The surface covered by the binder combines β-strands, the loops beside them and parts of neighbouring helices, and it offers aromatic side chains alongside hydroxyl groups and exposed backbone. It belongs to a Bacillaceae protein annotated as containing a putative pyridoxamine 5'-phosphate oxidase domain. Every structure and outcome described here is computed, and none is measured.

Target sequence: MADSEILPPAVATFLNGEQLEEKQHEAMHFLTVDDNGFPYKAMVSVGEVLAYSKDRIRIALWSGTQTDNNAMRSKKAVLLLVTCETAFDIQLMLEPIGRQEGLTLYEGRVLRVKADQAPYAKLESAVRFTLKDPDASLAHWRHKLELLKN

Starting binder sequence: MTFREALKEFIEFKKEGGEVESFMGNTPEFAELLKRLVDLYKEEGLTEEELKEILSEVDDEEASDFVFNFVLLQVEEENQ

Predicted complex (target, then binder):
């Protein structure tokens, strides 16, 4: 198994489903390809993305969204995230593994990880946000992660 | 509350920047709106044809397509 097919420790730690309070402000991008061949973006959080193993990521998507339709059709996605001052592009081959509570659950095999750091600049963060009601959102996120763990 | 009223709330939520494909669509409020739509569809005994008619009044194709797909998939899974 090539190193580029395994999640870096920094990514595995960020997506481990733990310490959500500390991770609550970080947005990630989930890219799929639409019917017309354009990249289609969803913004996701640690509440619906889980590193299930060293080479598997699970994600929960609302069923019937364009992102869900794209994922079901093409089986391919790229997850973009920033952690430990590094930007990561993770190519995934997706398989639907179930539907629960309006969510389609996918397991993605890591096809390729690309890491990038600027030699003359410090990457400080991805897109950040502030939850209006953190307790409610975190409870919702913990529930979605439980669905992904089975 | 009626399905039409819940649909109106969903459309207003989406107008406030709650794009279904954004992380804002992953809020507890969004999940509650979706559950309400499914519950009201069932409680009112709406047919698929009636759902299509109601959604034809929505001036947002993305929203109407999503609601149609989501509601019918939920009902289909509950019948299995």
């Amino acid at each position: 198994m090539a190193d580029s097919e395994i999640l870096p420790p920094a990514v595995a730690t960020f997506l481990n489903g733990e310490q959500l309070e500390e991770k609550q402000h970080e947005a990630m991008h989930f890219l799929t390809v639409d019917d017309n061949g354009f990249p289609y973006k969803a913004m996701v959080s640690v509440g619906e993305v889980l590193a299930y193993s060293k080479d598997r990521i699970r994600i929960a998507l609302w069923s019937g969204t364009q992102t869900d339709n794209n994922a079901m059709r093409s089986k391919k996605a790229v997850l973009l995230l920033v952690t430990c001052e590094t930007a990561f592009d993770i190519q995934l081959m997706l398989e639907p593994i179930g539907r629960q509570e309006g969510l389609t659950l996918y397991e993605g095999r890591v096809l390729r990880v690309k890491a990038d750091q600027a030699p003359y600049a410090k990457l400080e963060s991805a897109v950040r946000f502030t939850l209006k009601d953190p307790d409610a959102s975190l409870a919702h996120w913990r529930h979605k992660l439980e669905l992904l763990k089975n | 509350m009626t399905f039409r009223e819940a649909l109106k709330e969903f459309i207003e939520f989406k107008k406030e920047g709650g794009e279904v494909e954004s992380f804002m669509g992953n809020t507890p409020e969004f999940a509650e709106l979706l559950k309400r739509l499914v519950d009201l569809y069932k409680e009112e005994g709406l047919t698929e044809e009636e759902l299509k008619e109601i959604l034809s009044e929505v001036d947002d194709e993305e929203a109407s397509d999503f609601v149609f797909n989501f509601v019918l998939l939920q009902v289909e899974e509950e019948n299995q």

The binder is an 80-residue miniprotein. One of its loops runs past the target's Tyr40, Met43 and Thr65 to Thr67. Its second and fourth helices flank the target's Trp62, the second also reaching His140 and the fourth Gly102 and Arg99.

The first trial makes the replacement Glu21→Asp in the binder's loop. The glutamate lies against the target's Tyr40 and Thr65 to Thr67, with hydrogen bonds to Met43, Gln66 and Thr67. The variant is predicted to bind better and becomes the best design so far. Aspartate hydrogen-bonds to Tyr40, Thr65 and Thr67, so the shorter side chain probably places the same charge more suitably among these hydroxyl-bearing residues.

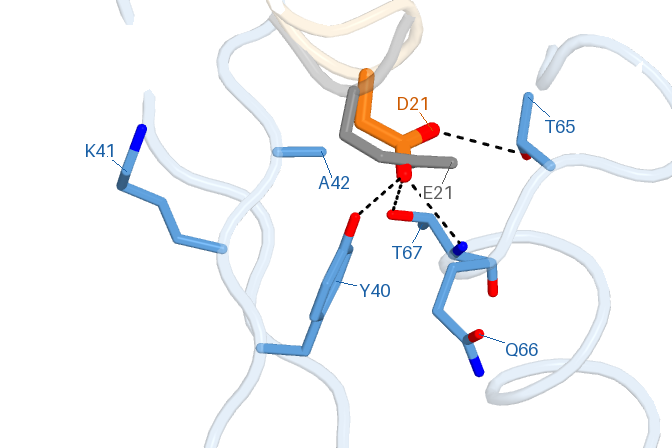
Glu21→Asp near the target's Tyr40, Thr65 and Thr67, with the old side chain gray, the new one orange and target residues blue. The close-ups each come from a single predicted structure, whose polar contacts are dashed; the text goes by what most predictions agree on, which may be fewer bonds.

Leu34→His alters a residue of the second helix that rests on the target's Trp62. It ranks far lower, and the binder can no longer be placed reliably. A polar ring may be a poor substitute for an aliphatic side chain against the indole.

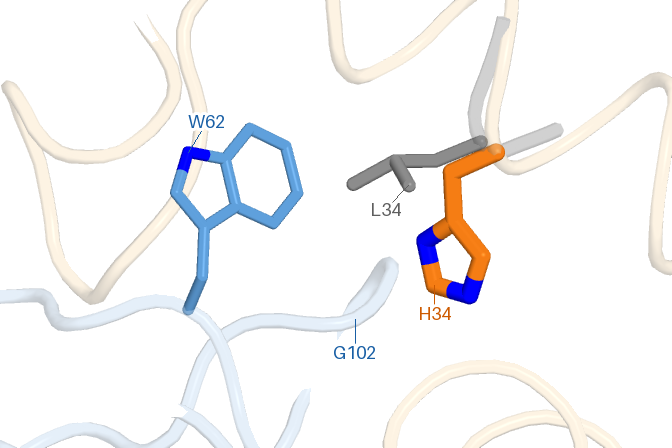
Leu34→His, overlaid on the earlier design's pose, with the target's Trp62 and Gly102.

In Asn26→Asp + Phe70→Met, the loop asparagine hydrogen-bonds to the target's Glu48, and the phenylalanine, on the fourth helix, meets Gly102. The calculation strongly disfavors the pair and yields no dependable complex. Aspartate could be repelled by Glu48, although the effects of the two replacements cannot be separated.

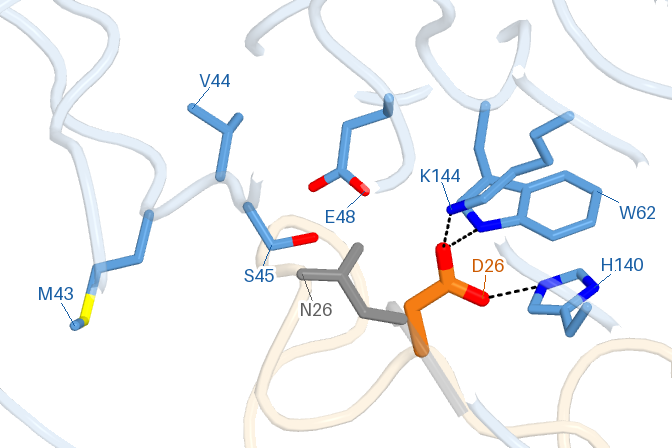
Asn26→Asp among the target's Met43, Glu48, Trp62 and Lys144.

Pro28→Trp + Leu34→Lys changes two residues of the second helix, which touch the target's Ala136 and His140, and its Trp62, respectively. This variant comes out far behind in the prediction, with an uncertain binding mode. Either bulk against the target helix or charge beside Trp62 could be responsible.

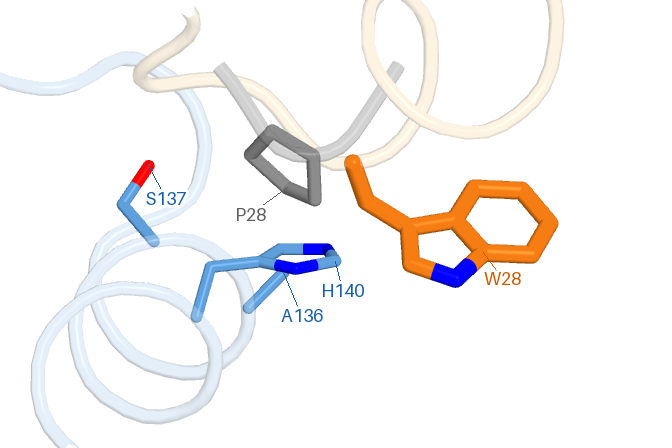
Pro28→Trp facing the target's Ala136, Ser137 and His140.

Glu19→Ser replaces a loop residue that has no consistent contact with the target. The result is superior by the score, and Ser19 is carried forward with Asp21. The serine only grazes the target's Tyr40, while the binder's Asp21 loses its hydrogen bond to Thr65, so the contacts do not explain the gain.

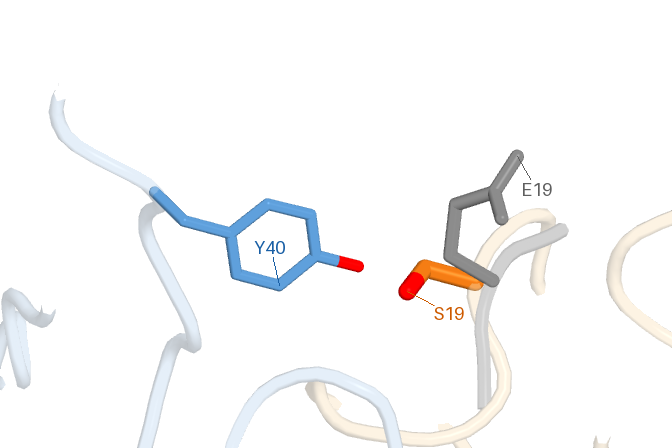
Glu19→Ser beside the target's Tyr40.

The next trial is Gly25→Met + Phe66→Tyr. The loop glycine makes a backbone hydrogen bond to the target's Trp62, and the phenylalanine, on the fourth helix, lies against Trp62, Gly64 and Thr65. Predicted binding is much worse, and no trustworthy arrangement emerges. The loop may have no room for a side chain, or the site no room for an added hydroxyl.

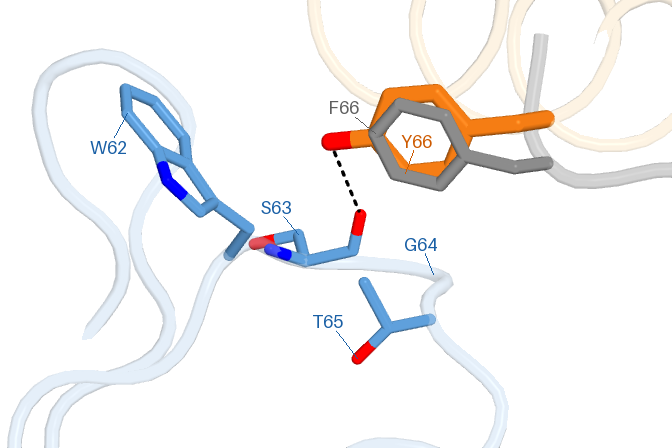
Phe66→Tyr with the target's Trp62, Ser63, Gly64 and Thr65.

Pro28→Ile changes only the proline that adjoins the target's Ala136 and His140. It ranks lower than the best design so far. Isoleucine keeps the contact with His140 but loses Ala136, suggesting that the compact proline ring fits this helix more closely.

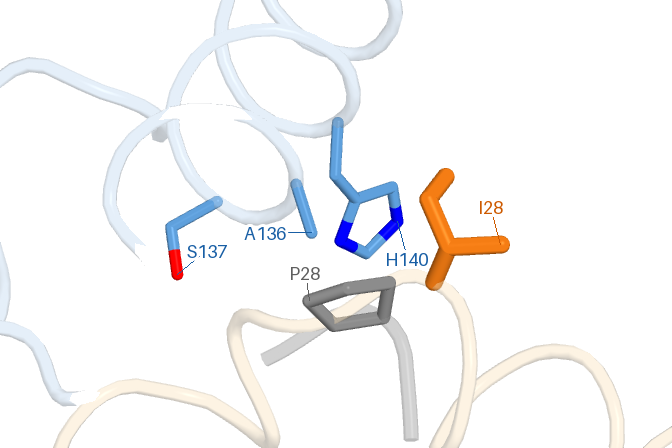
Pro28→Ile opposite the target's Ala136, Ser137 and His140.

With Phe66→Ile, the ring that spans the target's Trp62, Gly64 and Thr65 gives way to a branched aliphatic group. The variant is far inferior by the score, and its position on the target is unresolved. Hydrophobicity alone appears insufficient here.

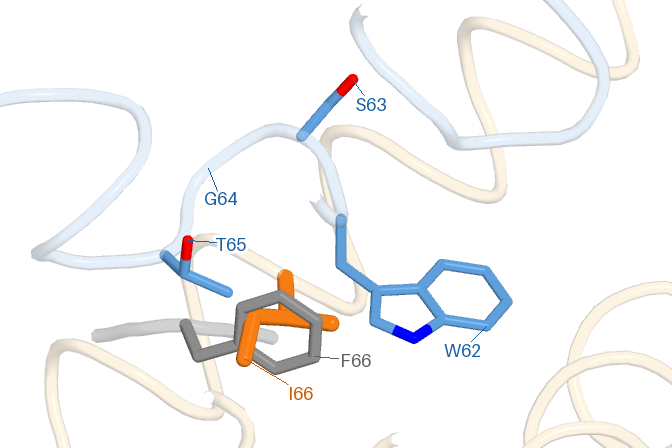
Phe66→Ile near the target's Trp62, Gly64 and Thr65.

Asn69→Asp + Glu77→Met acts on the fourth helix, where the asparagine touches the target's Gly64 and the glutamate now only brushes Arg99. The calculation disfavors it. Methionine settles against Arg99, whereas aspartate has only marginal contact with Gly64 and the target's own Asn69. The weakened Gly64 contact may matter, but neither replacement is tested alone.

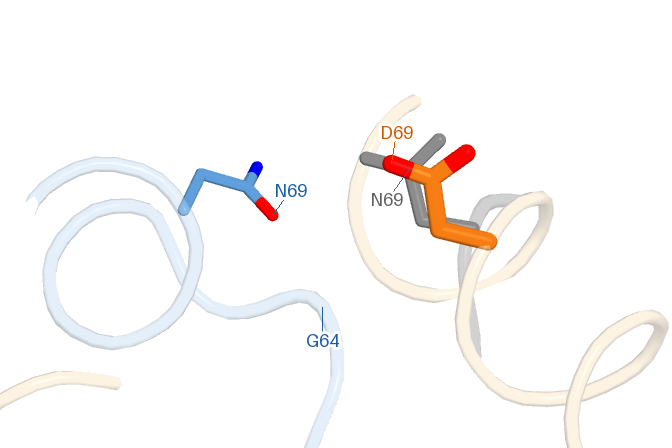
The binder's Asn69→Asp beside the target's Gly64 and Asn69.

In Ser22→Asn + Leu34→Tyr, the loop serine hydrogen-bonds to the backbone of the target's Met43, and the leucine leans on Trp62. The pair is predicted to bind much worse. Asparagine nevertheless hydrogen-bonds to Met43, Trp62 and Thr65, and tyrosine reaches both Trp62 and Gly102. Meanwhile the binder's Met24 takes over from Phe23 against the target's Ala27 and Phe129, so the added contacts may come at the price of a displaced loop.

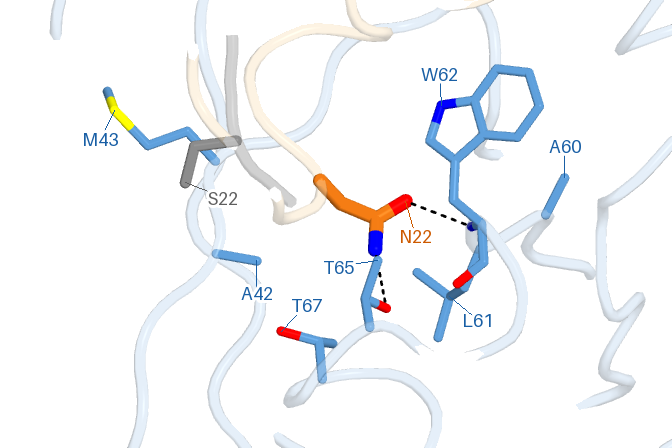
Ser22→Asn among the target's Met43, Leu61, Trp62 and Thr65.

Phe66→Leu puts another aliphatic residue in place of the ring lying on the target's Trp62, Gly64 and Thr65. In the prediction it falls far behind. Leucine retains only Thr65, and although the binder's Phe70 and Asp21 gain contacts, these seem unable to compensate for the broad aromatic face.

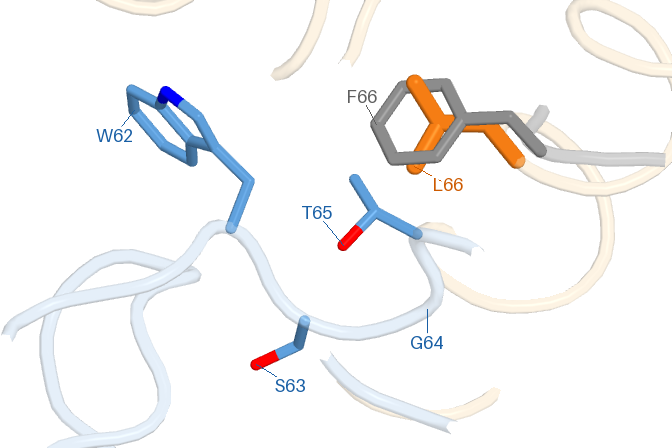
Phe66→Leu with the target's Trp62, Gly64 and Thr65.

Thr27→Ser removes a methyl group from a loop residue in faint contact with the target's His140. The variant ranks about level and is not retained. Serine is equally peripheral, which suggests that the methyl contributes little.

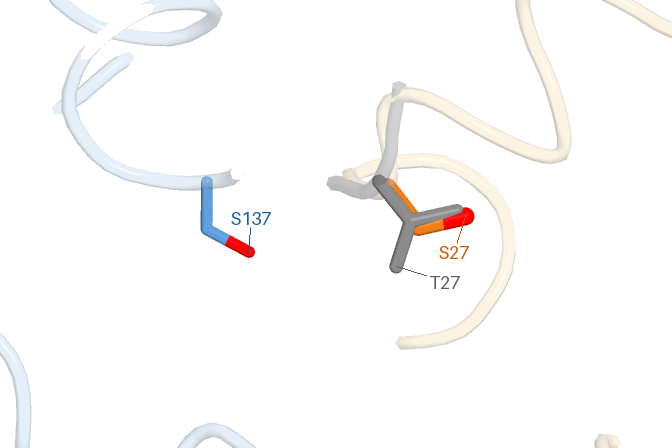
Thr27→Ser near the target's Ser137.

Glu77→Trp replaces the glutamate that skirts the target's Arg99. By the score, the design is essentially unchanged, and the glutamate stays. Tryptophan does lie against the arginine, as aromatic rings often do, but contact at this edge of the site apparently adds little.

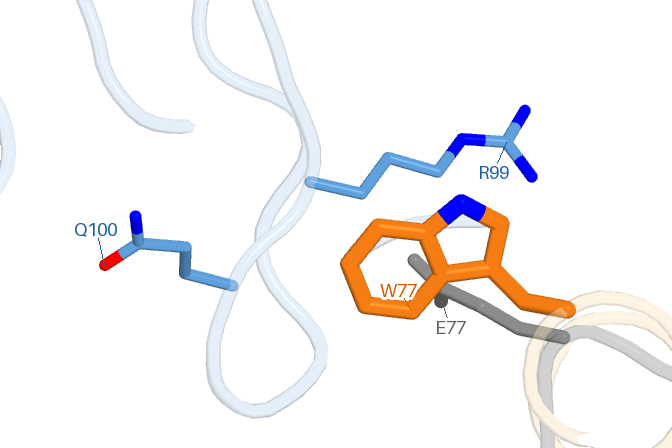
Glu77→Trp beside the target's Arg99 and Gln100.

Phe70→Trp enlarges the ring next to the target's Gly102. It is heavily disfavored by the calculation. The indole touches both Trp62 and Gly102, and the binder's Glu77 forms a salt bridge with Arg99, but its Asn69 loses contact with Gly64. The larger ring may shift the fourth helix unfavorably.

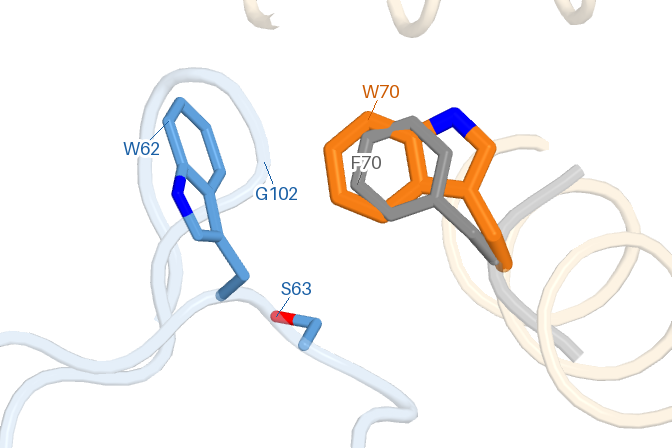
Phe70→Trp with the target's Trp62, Ser63 and Gly102.

Leu34→Met + Phe70→Asn changes the residues touching the target's Trp62 and Gly102, respectively. This variant comes out ahead in the prediction, and both replacements join the best design so far. Methionine preserves the Trp62 contact, while asparagine hydrogen-bonds to the backbone of Ser63 and Gly102. The binder's Asn26 also gains a hydrogen bond to the backbone of Met43, though its Phe66 and Asn69 leave Gly64. A small amide plausibly suits exposed backbone, and a flexible methionine the indole, but the credit belongs to the pair.

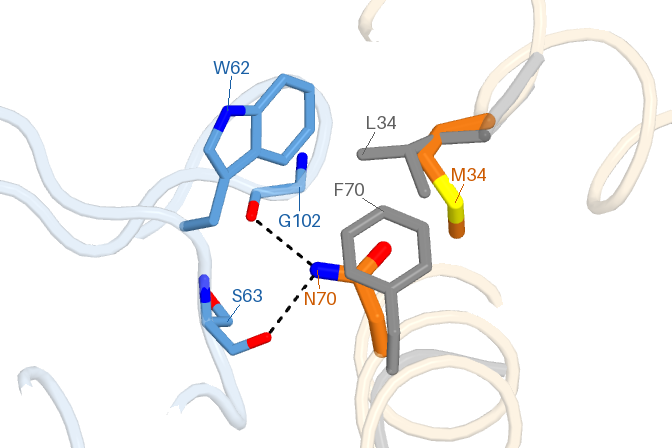
Leu34→Met + Phe70→Asn around the target's Trp62, Ser63 and Gly102.

Phe66→Gln + Gln74→Tyr alters the fourth helix, where the phenylalanine now contacts the target's Trp62 and Thr65 and the glutamine meets Gly102. The variant ranks far lower, with no credible placement. Loss of the phenyl ring would fit the other results at position 66, although tyrosine may contribute.

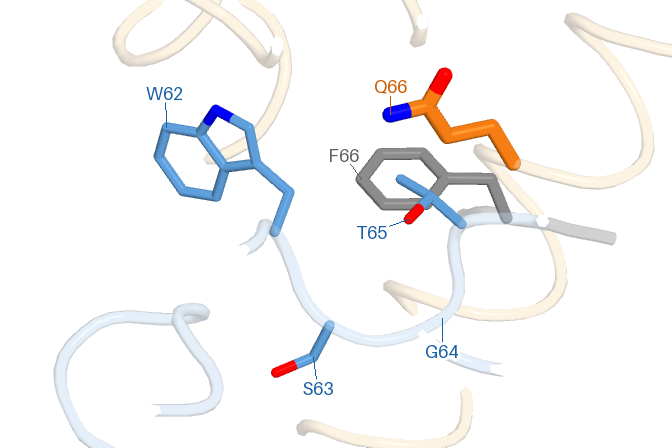
Phe66→Gln near the target's Trp62, Gly64 and Thr65.

Glu62→Arg reverses the charge of a fourth-helix residue that lightly touches the target's Tyr40. The design is predicted to bind worse. Arginine finds no lasting partner, and the binder's Asn26 loses its contacts with Met43 and Glu48. The effect may be indirect, as the local contacts do not account for it.

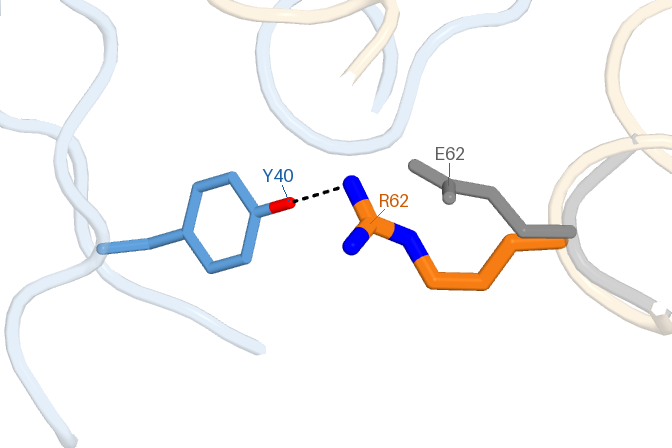
The binder's Glu62→Arg near the target's Tyr40.

Ser19→Met + Leu73→Glu changes two marginal residues, the loop serine near the target's Tyr40 and the fourth-helix leucine near Ser63 and Arg99. The outcome is greatly inferior by the score, and the complex is poorly defined. Such weak original contacts offer no clear explanation, though a charge at position 73 might disturb the binder's own packing.

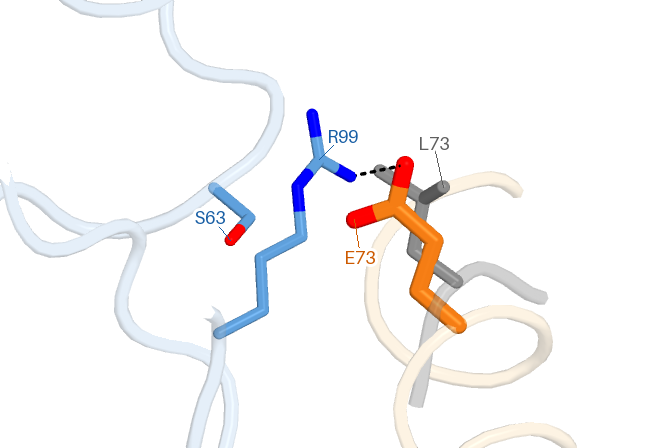
Leu73→Glu beside the target's Ser63 and Arg99.

The best design overall carries Glu19→Ser + Glu21→Asp + Leu34→Met + Phe70→Asn. It ranks far higher than the starting design, and its interface is predicted with confidence.

Final binder sequence: MTFREALKEFIEFKKEGGSVDSFMGNTPEFAELMKRLVDLYKEEGLTEEELKEILSEVDDEEASDFVFNNVLLQVEEENQ

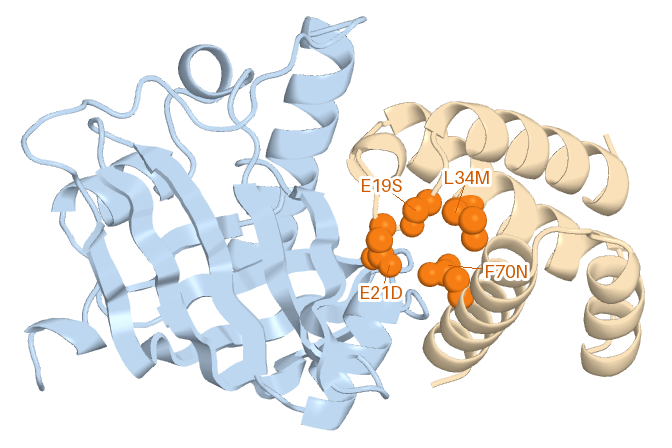
The final complex, with the target pale blue, the binder pale orange and side chains that differ from the start shown as orange spheres.

The predictions favor a binder that surrounds the target's Trp62 with nonpolar side chains and meets the neighbouring polar groups with short polar ones. The binder's Phe30, Ala31, Met34 and Phe66 form the nonpolar enclosure, supported by a backbone hydrogen bond from Gly25. Position 66 is best left as phenylalanine, since every variant that changes it falls far behind, and position 34 does best with leucine or methionine. Aspartate at 21 suits the target's Tyr40 and Thr67, while asparagine at 70, tested together with Met34, suits the backbone of Ser63 and Gly102. The binder's Phe23 covers the target's Met43 and Phe129, its Asn26 sits beside Glu48, and its compact Pro28 fits against Ala136 and His140. Serine is preferred to glutamate at 19, whereas positions 27 and 77 tolerate some change without benefit. The calculations argue against aliphatic residues at 66, histidine at 34, tryptophan at 70, isoleucine at 28 and arginine at 62, and against assuming that a larger side chain with more contacts makes a better design.